Engineer: The target is a virion structural protein from an unclassified Caudoviricetes virus, possibly just one domain of it: MSETLSVKRYIQASEIDDTLSDYIGRTFIVKRNGITTAVTLDKVKTNKIYLKRMGDRQDGFSLPRAEFGKYYQLAP

The starting antibody Fv is: VH: EVKLVESGGGLVKPGGSLKLSCAASGFTFDIYRMSWVRQTPEKRLEWVATILPRPNYAYSLDSVKGRFTFFRDNARNTLYLQMSSLRSEDTAMYFCSRGSFGASMEYWGQGTLVTVSS VL: DVLMTQTPLSLPVGLGDQASISCRSSQSLLNDNGFTLLEWYLQKPGQSPKLLIYKVSNRASGVPDRFSGSGSGTDFTLKISRVEAEDLGVYYCFQRLPGSSTFGGGTKLEIK

In silico complex, binder last:
Amino acid sequence: MSETLSVKRYIQASEIDDTLSDYIGRTFIVKRNGITTAVTLDKVKTNKIYLKRMGDRQDGFSLPRAEFGKYYQLAP
Amino acid sequence: EVKLVESGGGLVKPGGSLKLSCAASGFTFDIYRMSWVRQTPEKRLEWVATILPRPNYAYSLDSVKGRFTFFRDNARNTLYLQMSSLRSEDTAMYFCSRGSFGASMEYWGQGTLVTVSS
Amino acid sequence: DVLMTQTPLSLPVGLGDQASISCRSSQSLLNDNGFTLLEWYLQKPGQSPKLLIYKVSNRASGVPDRFSGSGSGTDFTLKISRVEAEDLGVYYCFQRLPGSSTFGGGTKLEIK
């Protein structure tokens, strides 16, 4: 008997950019300066992505869509 | 290989209930948009619902709101459609489909037939 | 609801001919992300529908390059540059704006 193992990879945000609004409410991660930060995808606009930080008061921030695509990954 | 298999169709009387299943395999289930589409006896296609890969979020055809409930069971890799208060106009072949990262419905099952007849 | 109107309803063609199918939407299909959400599907007799084109002009995997999509705003066209027997069936346009989605009424491509 053999069991097929499905190895999940992190999905880069640029890979799903075409349908990014489908993932509103999902968690994304970014690693900067050795620190992994989790955010919730809040809004998707043509040139901007709006995010909410997790674990604290719900404050939001935005960044350019290209930057989101380059550095963020969909959390499993 | 991506595989979608619908089941649960059958003959019911108006006002009856039926639960459809779509068993999925060959892909990571929880990250894809899933849809139900039905084909009427006149061969017209009608989108019924889209179930997004995000918490508790689905869009559906207005005429089925309040009568059809959509459920995505990620642990079982299965999409469900609970139908109630069925009408003759709900008679159709019901397909489930999986989207891609750019398209709504890239992979399709073979369908399951629902017949609502008095 | 977004109405999707296809013309013609039936399109008889000879093998090797060029075919052109029109789809009009009752409103713009441009979403907030800058994409126009228009897709084309083919259903051959006795089969499930098959994706051909997404976002107006992008061919799905395995779709031959004789299929092309074009258009903008509310007017869209699917072209088949040289019809083959395997292309016969019913073609549907589809819009998938957030909130609801709509198929066109279909265009039957058949032998003349």
């Amino acid at each position: 008997m053999s069991e097929t193992l499905s190895v999940k990879r992190y999905i880069q945000a640029s890979e799903i950019d075409d349908t990014l609004s489908d993932y509103i409410g999902r968690t994304f991660i970014v690693k900067r300066n050795g620190i992994t930060t989790a955010v919730t995808l809040d809004k998707v606009k043509t040139n901007k992505i709006y995010l909410k930080r997790m674990g604290d008061r719900q404050d939001g921030f935005s960044l350019p869509r290209a930057e989101f695509g380059k550095y963020y990954q969909l959390a499993p | 290989e991506v595989k979608l298999v619908e089941s649960g169709g059958g003959l019911v009387k108006p006002g009856g209930s039926l639960k459809l299943s779509c068993a999925a395999s060959g892909f990571t289930f929880d990250i894809y948009r899933m849809s139900w589409v039905r084909q009427t006896p006149e061969k017209r296609l009608e989108w019924v619902a889209t179930i997004l890969p995000r918490p508790n979020y689905a869009y559906s055809l207005d005429s089925v709101k309040g009568r059809f409930t959509f459920f995505r069971d990620n642990a079982r890799n299965t999409l469900y459609l609970q139908m109630s208060s069925l009408r003759s106009e709900d008679t159709a072949m019901y397909f489930c489909s999986r989207g891609s990262f750019g398209a709504s419905m890239e992979y399709w099952g073979q369908g399951t037939l629902v017949t609502v007849s008095s | 609801d977004v109405l999707m109107t296809q013309t013609p309803l039936s399109l008889p063609v000879g093998l090797g001919d060029q075919a052109s199918i029109s789809c009009r939407s009752s409103q713009s299909l441009l979403n907030d992300n800058g994409f126009t959400l228009l897709e084309w599907y083919l259903q051959k007799p006795g089969q499930s529908p098959k994706l051909l084109i997404y976002k107006v002009s992008n061919r799905a995997s395995g779709v031959p390059d004789r299929f092309s999509g074009s258009g903008s705003g509310t007017d869209f066209t699917l072209k088949i540059s040289r019809v083959e027997a395997e292309d016969l069936g019913v073609y549907y346009c589809f819009q998938r704006l957030p909130g609801s989605s709509t198929f066109g009424g279909g265009t039957k491509l058949e032998i003349k």

Analyst: All structures and binding outcomes here are computed predictions, and none comes from an assay.

Engineer: Numbering each chain sequentially, what's the effect of heavy D30Y with heavy L52F on binding?

Analyst: Negative, by prediction. In the starting design, heavy D30 makes a backbone hydrogen bond to target R26, and heavy L52 rests against target D22. With both aromatics in, the model finds no reliable binding mode, so neither can be singled out.

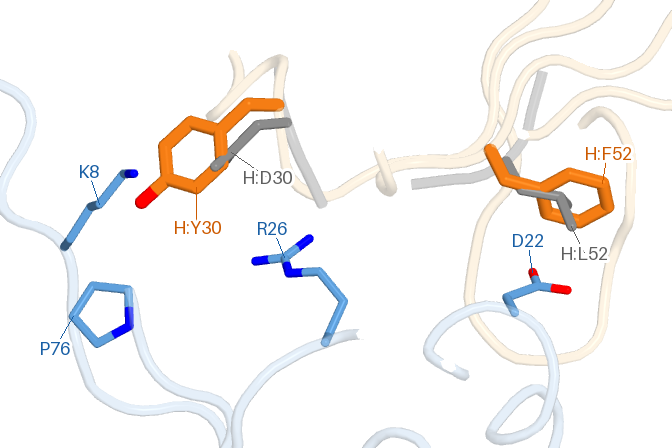
Heavy D30Y and L52F overlaid on the earlier pose near target K8, D22 and R26, with old side chains gray, new ones orange and target residues blue. Throughout, dashed lines are the polar contacts of just the one model drawn; a bond that most other predictions lack is treated as absent in the text.

Engineer: Would ordering heavy R33A with light F35W give me a better binder?

Analyst: No, an equivalent one is predicted. Heavy A33 gives up the salt bridge to target D22. Light W35 keeps the phenylalanine's contact with target D18 and adds packing and hydrogen bonds to D17, so gain and loss may cancel.

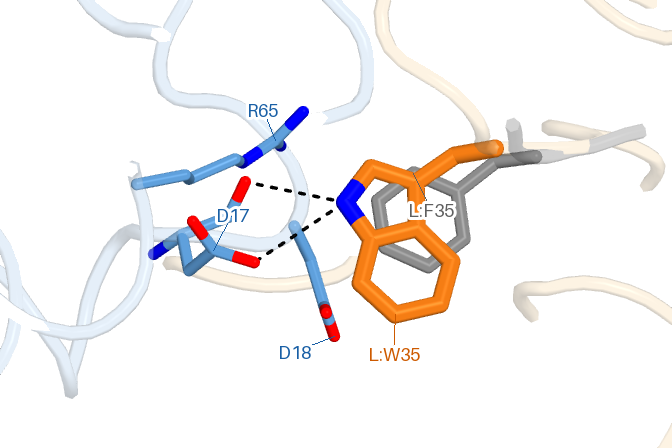
Light F35W with target D17, D18 and R65.

Engineer: Does heavy G102K with light N33Q help or hurt?

Analyst: It helps, in the model. Heavy G102, in CDR-H3, only grazes the target, whereas lysine forms a salt bridge with target D17. The longer light Q33 keeps a hydrogen bond to target R65 and reaches S21 and V44. Light K55 and R96 also gain salt bridges to target D17 and D18, respectively, so positive charge seems to suit this acidic loop. The pair becomes our template, the best design so far.

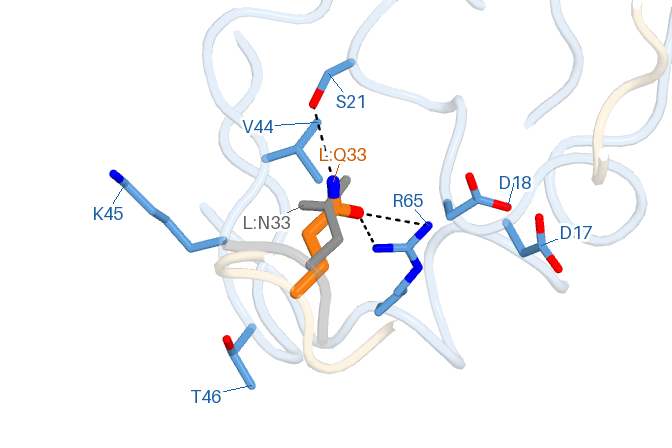
Light N33Q with target S21, V44 and R65.

Engineer: What's the effect of light D32Q with light F35Y?

Analyst: Neutral, as computed. Light 32 still bonds to target T46 through backbone, which needs no particular side chain. Light Y35 adds hydrogen bonds to target D17 and R65, but light Q33 loses its own to R65, perhaps an even trade.

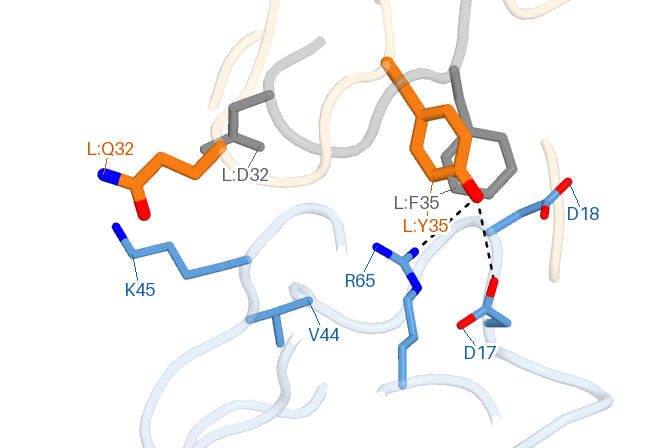
Light F35Y and D32Q with target D17, D18 and R65.

Engineer: Would heavy I31E with heavy K102G give me a better binder?

Analyst: No, a worse one is expected, with no dependable pose. Heavy I31 lies against target L74, a hydrophobic spot that probably suits glutamate poorly, and glycine at heavy 102 removes the salt bridge to target D17. Either could be responsible.

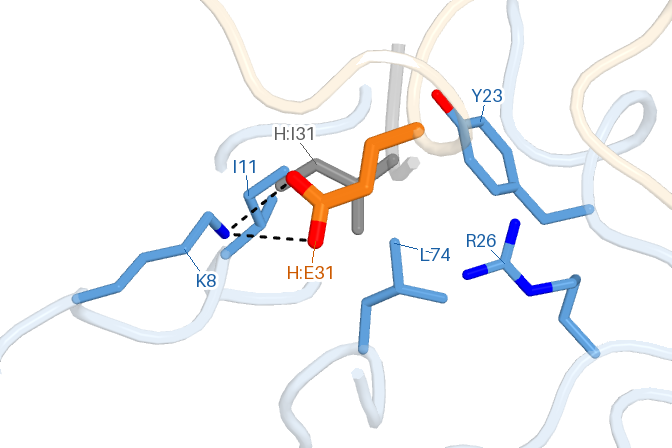
Heavy I31E with target I11, Y23 and L74.

Engineer: Does heavy T28Q with heavy A103G help or hurt?

Analyst: It's predicted to help, and this becomes the template. Heavy T28, in CDR-H1, hardly reaches target K8, while the longer glutamine packs against it. Heavy A103 has no stable contact, and glycine just brushes target D18 and T19, possibly letting the loop settle closer.

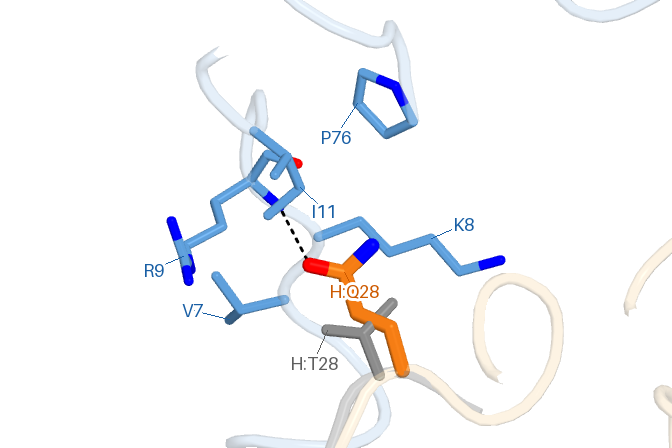
Heavy T28Q with target V7, K8 and R9.

Engineer: What's the effect of heavy R54W with light L37M?

Analyst: Strongly negative, in the prediction. Heavy 54 moves from target D22 to G25 and R26, taking a positive charge away from an acidic neighbor. Light M37 drops the leucine's contact with target D18, and light Q33 and F35 lose contacts on that loop too.

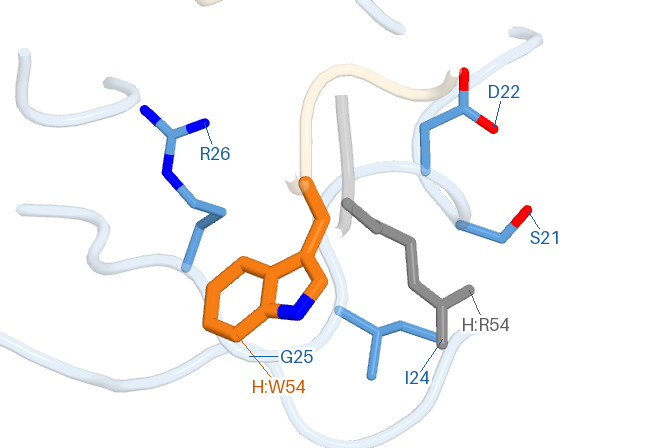
Heavy R54W with target D22, G25 and R26.

Engineer: Would ordering heavy K102R with light R96K get me a better binder?

Analyst: No, the model rates it about equal. Both keep their charge, yet heavy 102 loses its salt bridge to target D17 and light 96 its bridge to target D18. The contacts don't explain why that costs so little.

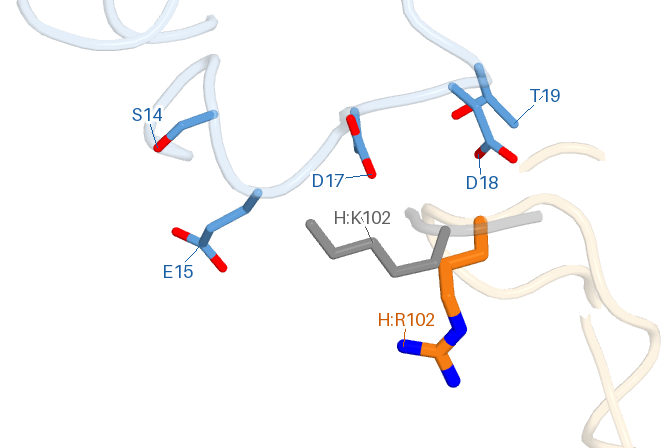
Heavy K102R with target D17, D18 and T19.

Engineer: Does heavy D30R with heavy G103T help or hurt?

Analyst: It hurts, by prediction. In this template heavy D30 forms a salt bridge with target R26. Arginine keeps the backbone hydrogen bond and reaches target P76, but sets like charges side by side, a plausible penalty. Heavy T103 makes no lasting contact.

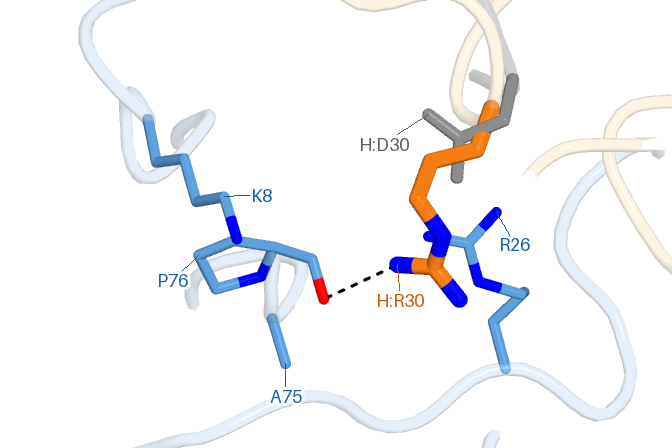
Heavy D30R with target K8, R26 and P76.

Engineer: And the effect of heavy F101Y with heavy K102R?

Analyst: Negative, as modelled. Heavy F101 nestles among target I11, E15, I16 and Y23. Tyrosine gains a hydrogen bond to target R9 but loses Y23, and heavy R102 again lacks the salt bridge. K102R is tolerated in its earlier pairing, which casts suspicion on the hydroxyl without isolating it.

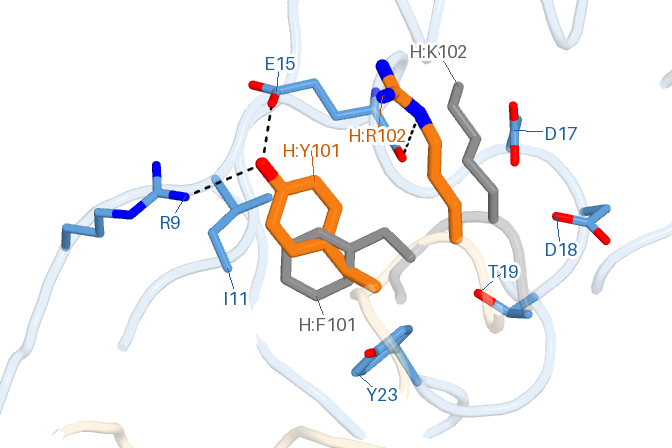
Heavy F101Y and K102R with target R9, I11, D17 and Y23.

Engineer: Would heavy D30W with light L37G be a better binder?

Analyst: No, it's predicted to be worse. Tryptophan spreads over target R26, L74, A75 and P76 but gives up the salt bridge and backbone bond to R26. Light G37 loses contact with target D18. The extra packing apparently cannot cover those losses.

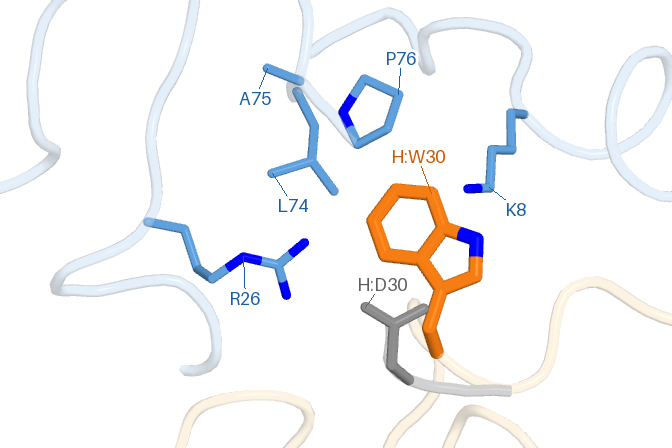
Heavy D30W with target R26, L74 and P76.

Engineer: Does heavy I31V with light F35H help or hurt?

Analyst: It helps greatly, in the prediction, and becomes the template. Heavy V31 keeps the isoleucine's packing on target I11 and L74 and its backbone bond to Y23. Light H35 only skims target D18, where phenylalanine packs against D17 and D18. Nearby, light Q33 gains a hydrogen bond to target D17, and heavy K102 shifts from target D17 to D18. Smaller side chains may ease the fit, but the contacts don't account for so large a gain.

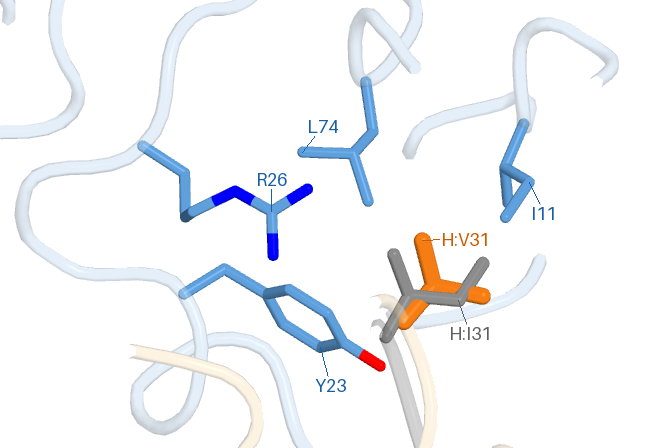
Heavy I31V with target I11, Y23 and L74.

Engineer: What's the effect of heavy F101L with heavy G103D?

Analyst: Sharply negative, as computed. Leucine keeps target I11 and E15 but no longer reaches I16. Heavy D103 presses on target T19, bringing negative charge near the acidic D17 and D18. Both changes could contribute.

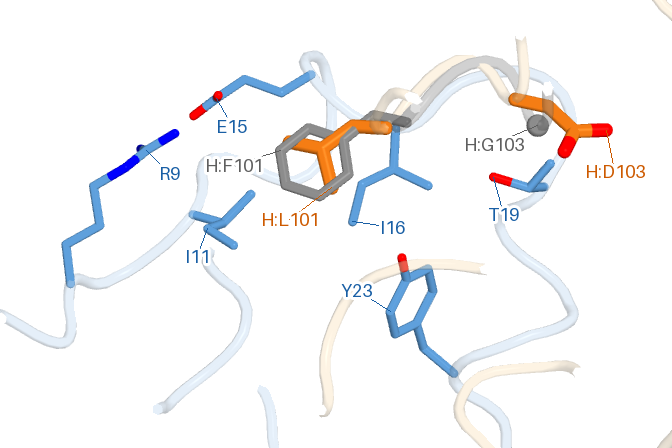
Heavy F101L and G103D with target I11, E15, I16 and T19.

Engineer: Would ordering heavy L52F with heavy G103E give me a better binder?

Analyst: No, a far worse one is expected. Heavy F52 sits on target D22 as leucine does, and heavy E103 now lies against target T19. No contact is lost, so I can only infer crowding or repulsion from another acid near that loop.

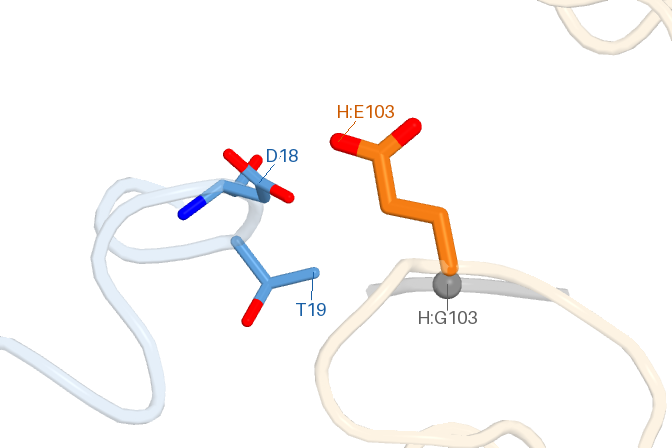
Heavy G103E with target D18 and T19.

Engineer: Does heavy D30Y with light K55R help or hurt?

Analyst: The model says it hurts. Heavy D30 now has salt bridges to both target K8 and R26, and tyrosine trades them for packing on R26 and P76. Light R55 preserves the bridge to target D18, making the missing acid the likelier cause.

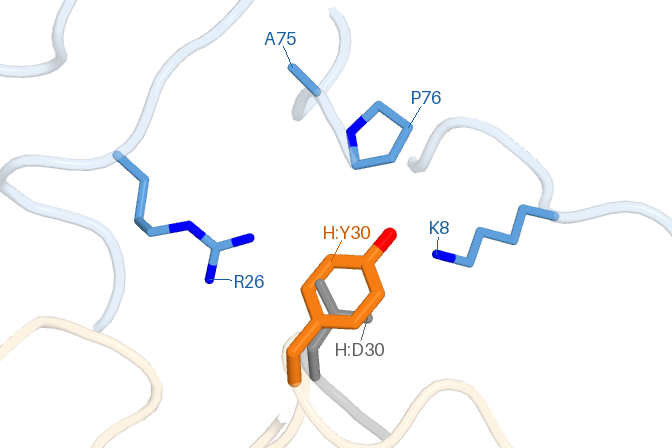
Heavy D30Y with target K8, R26 and P76.

Engineer: What's the effect of heavy L52H with heavy R54S?

Analyst: Negative, by prediction. Histidine adds a hydrogen bond to target D22, but serine, touching target R26, loses the arginine's packing and hydrogen bond with target I24. Heavy P53 also loses its backbone bond to R26, suggesting that CDR-H2 is less well anchored.

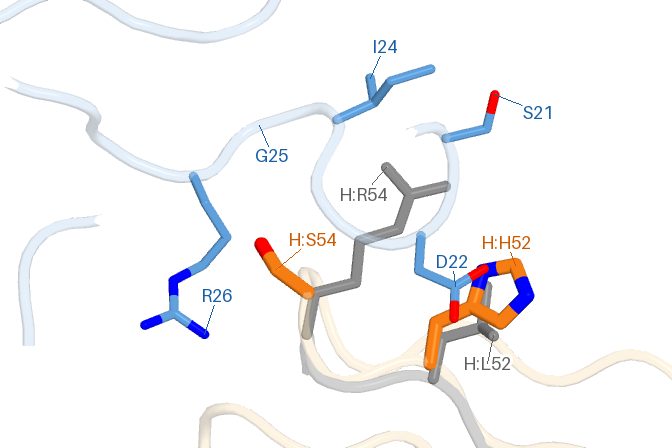
Heavy R54S and L52H with target D22, I24 and R26.

Engineer: Would heavy D30T with light Q33Y give me a better binder?

Analyst: No, a much worse one is predicted. Threonine keeps the backbone bond to target R26 but neither salt bridge. Light Y33 packs on target D18 and hydrogen-bonds to R65, while losing the glutamine's bond to D17. New hydrogen bonds elsewhere don't appear to compensate.

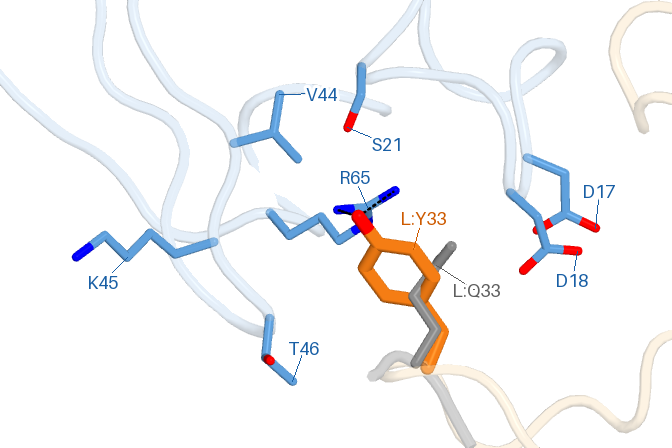
Light Q33Y with target D17, D18 and R65.

Engineer: Does heavy L52T with light D32G help or hurt?

Analyst: It hurts badly, in the model. Heavy T52 still touches target D22, but heavy P53 loses its bond to target R26. Light G32 loses the backbone bond to target T46, perhaps because glycine loosens CDR-L1.

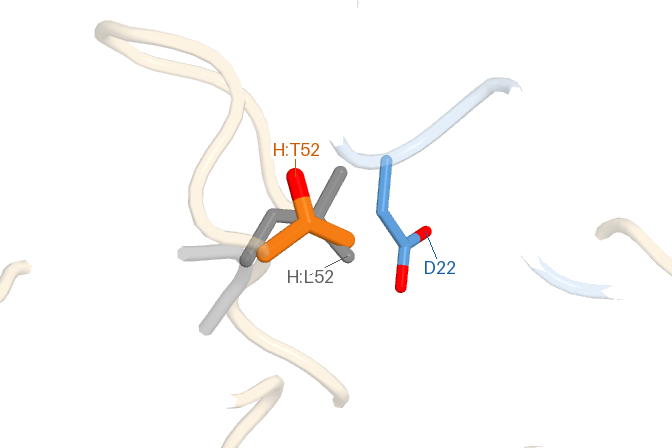
Heavy L52T with target D22.

Engineer: Which design comes out best overall?

Analyst: The one carrying heavy T28Q, I31V, G102K and A103G with light N33Q and F35H. It has a confidently modelled interface and is predicted to bind far better than the start: VH: EVKLVESGGGLVKPGGSLKLSCAASGFQFDVYRMSWVRQTPEKRLEWVATILPRPNYAYSLDSVKGRFTFFRDNARNTLYLQMSSLRSEDTAMYFCSRGSFKGSMEYWGQGTLVTVSS VL: DVLMTQTPLSLPVGLGDQASISCRSSQSLLNDQGHTLLEWYLQKPGQSPKLLIYKVSNRASGVPDRFSGSGSGTDFTLKISRVEAEDLGVYYCFQRLPGSSTFGGGTKLEIK

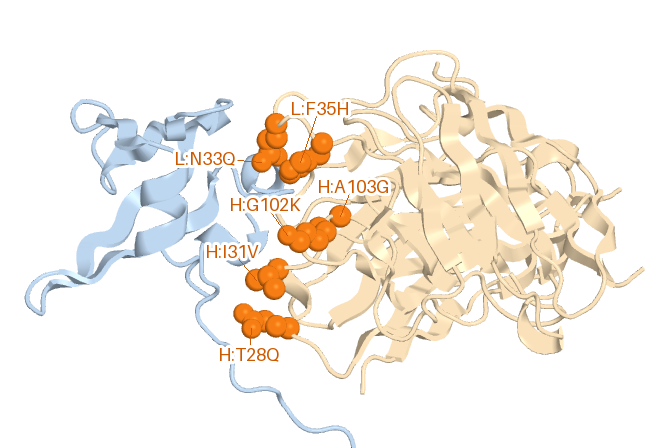
The final complex, with the target pale blue, the binder pale orange and side chains that differ from the start as orange spheres.

Engineer: So what does this target want from a binder?

Analyst: The predictions favor matched charges around a hydrophobic contact, though paired substitutions leave individual credit uncertain. They favor aspartate at heavy 30 for target K8 and R26, and lysines at heavy 102 and light 55 for target D18. Heavy F101 and a compact heavy V31 cover target I11, with I16 and L74 alongside. Heavy L52, P53 and R54 hold target D22 through R26, with heavy R33 adding a salt bridge to D22. Glutamines at heavy 28 and light 33 reach target K8, and D17 and R65, respectively. Light D32 holds target T46 through backbone, and the best design has histidine at light 35 and glycine at heavy 103.

The predictions argue against acids at heavy 31 or 103, glycine at light 32, and replacing heavy D30, L52, R54, F101 or light L37, even where the newcomer adds contacts.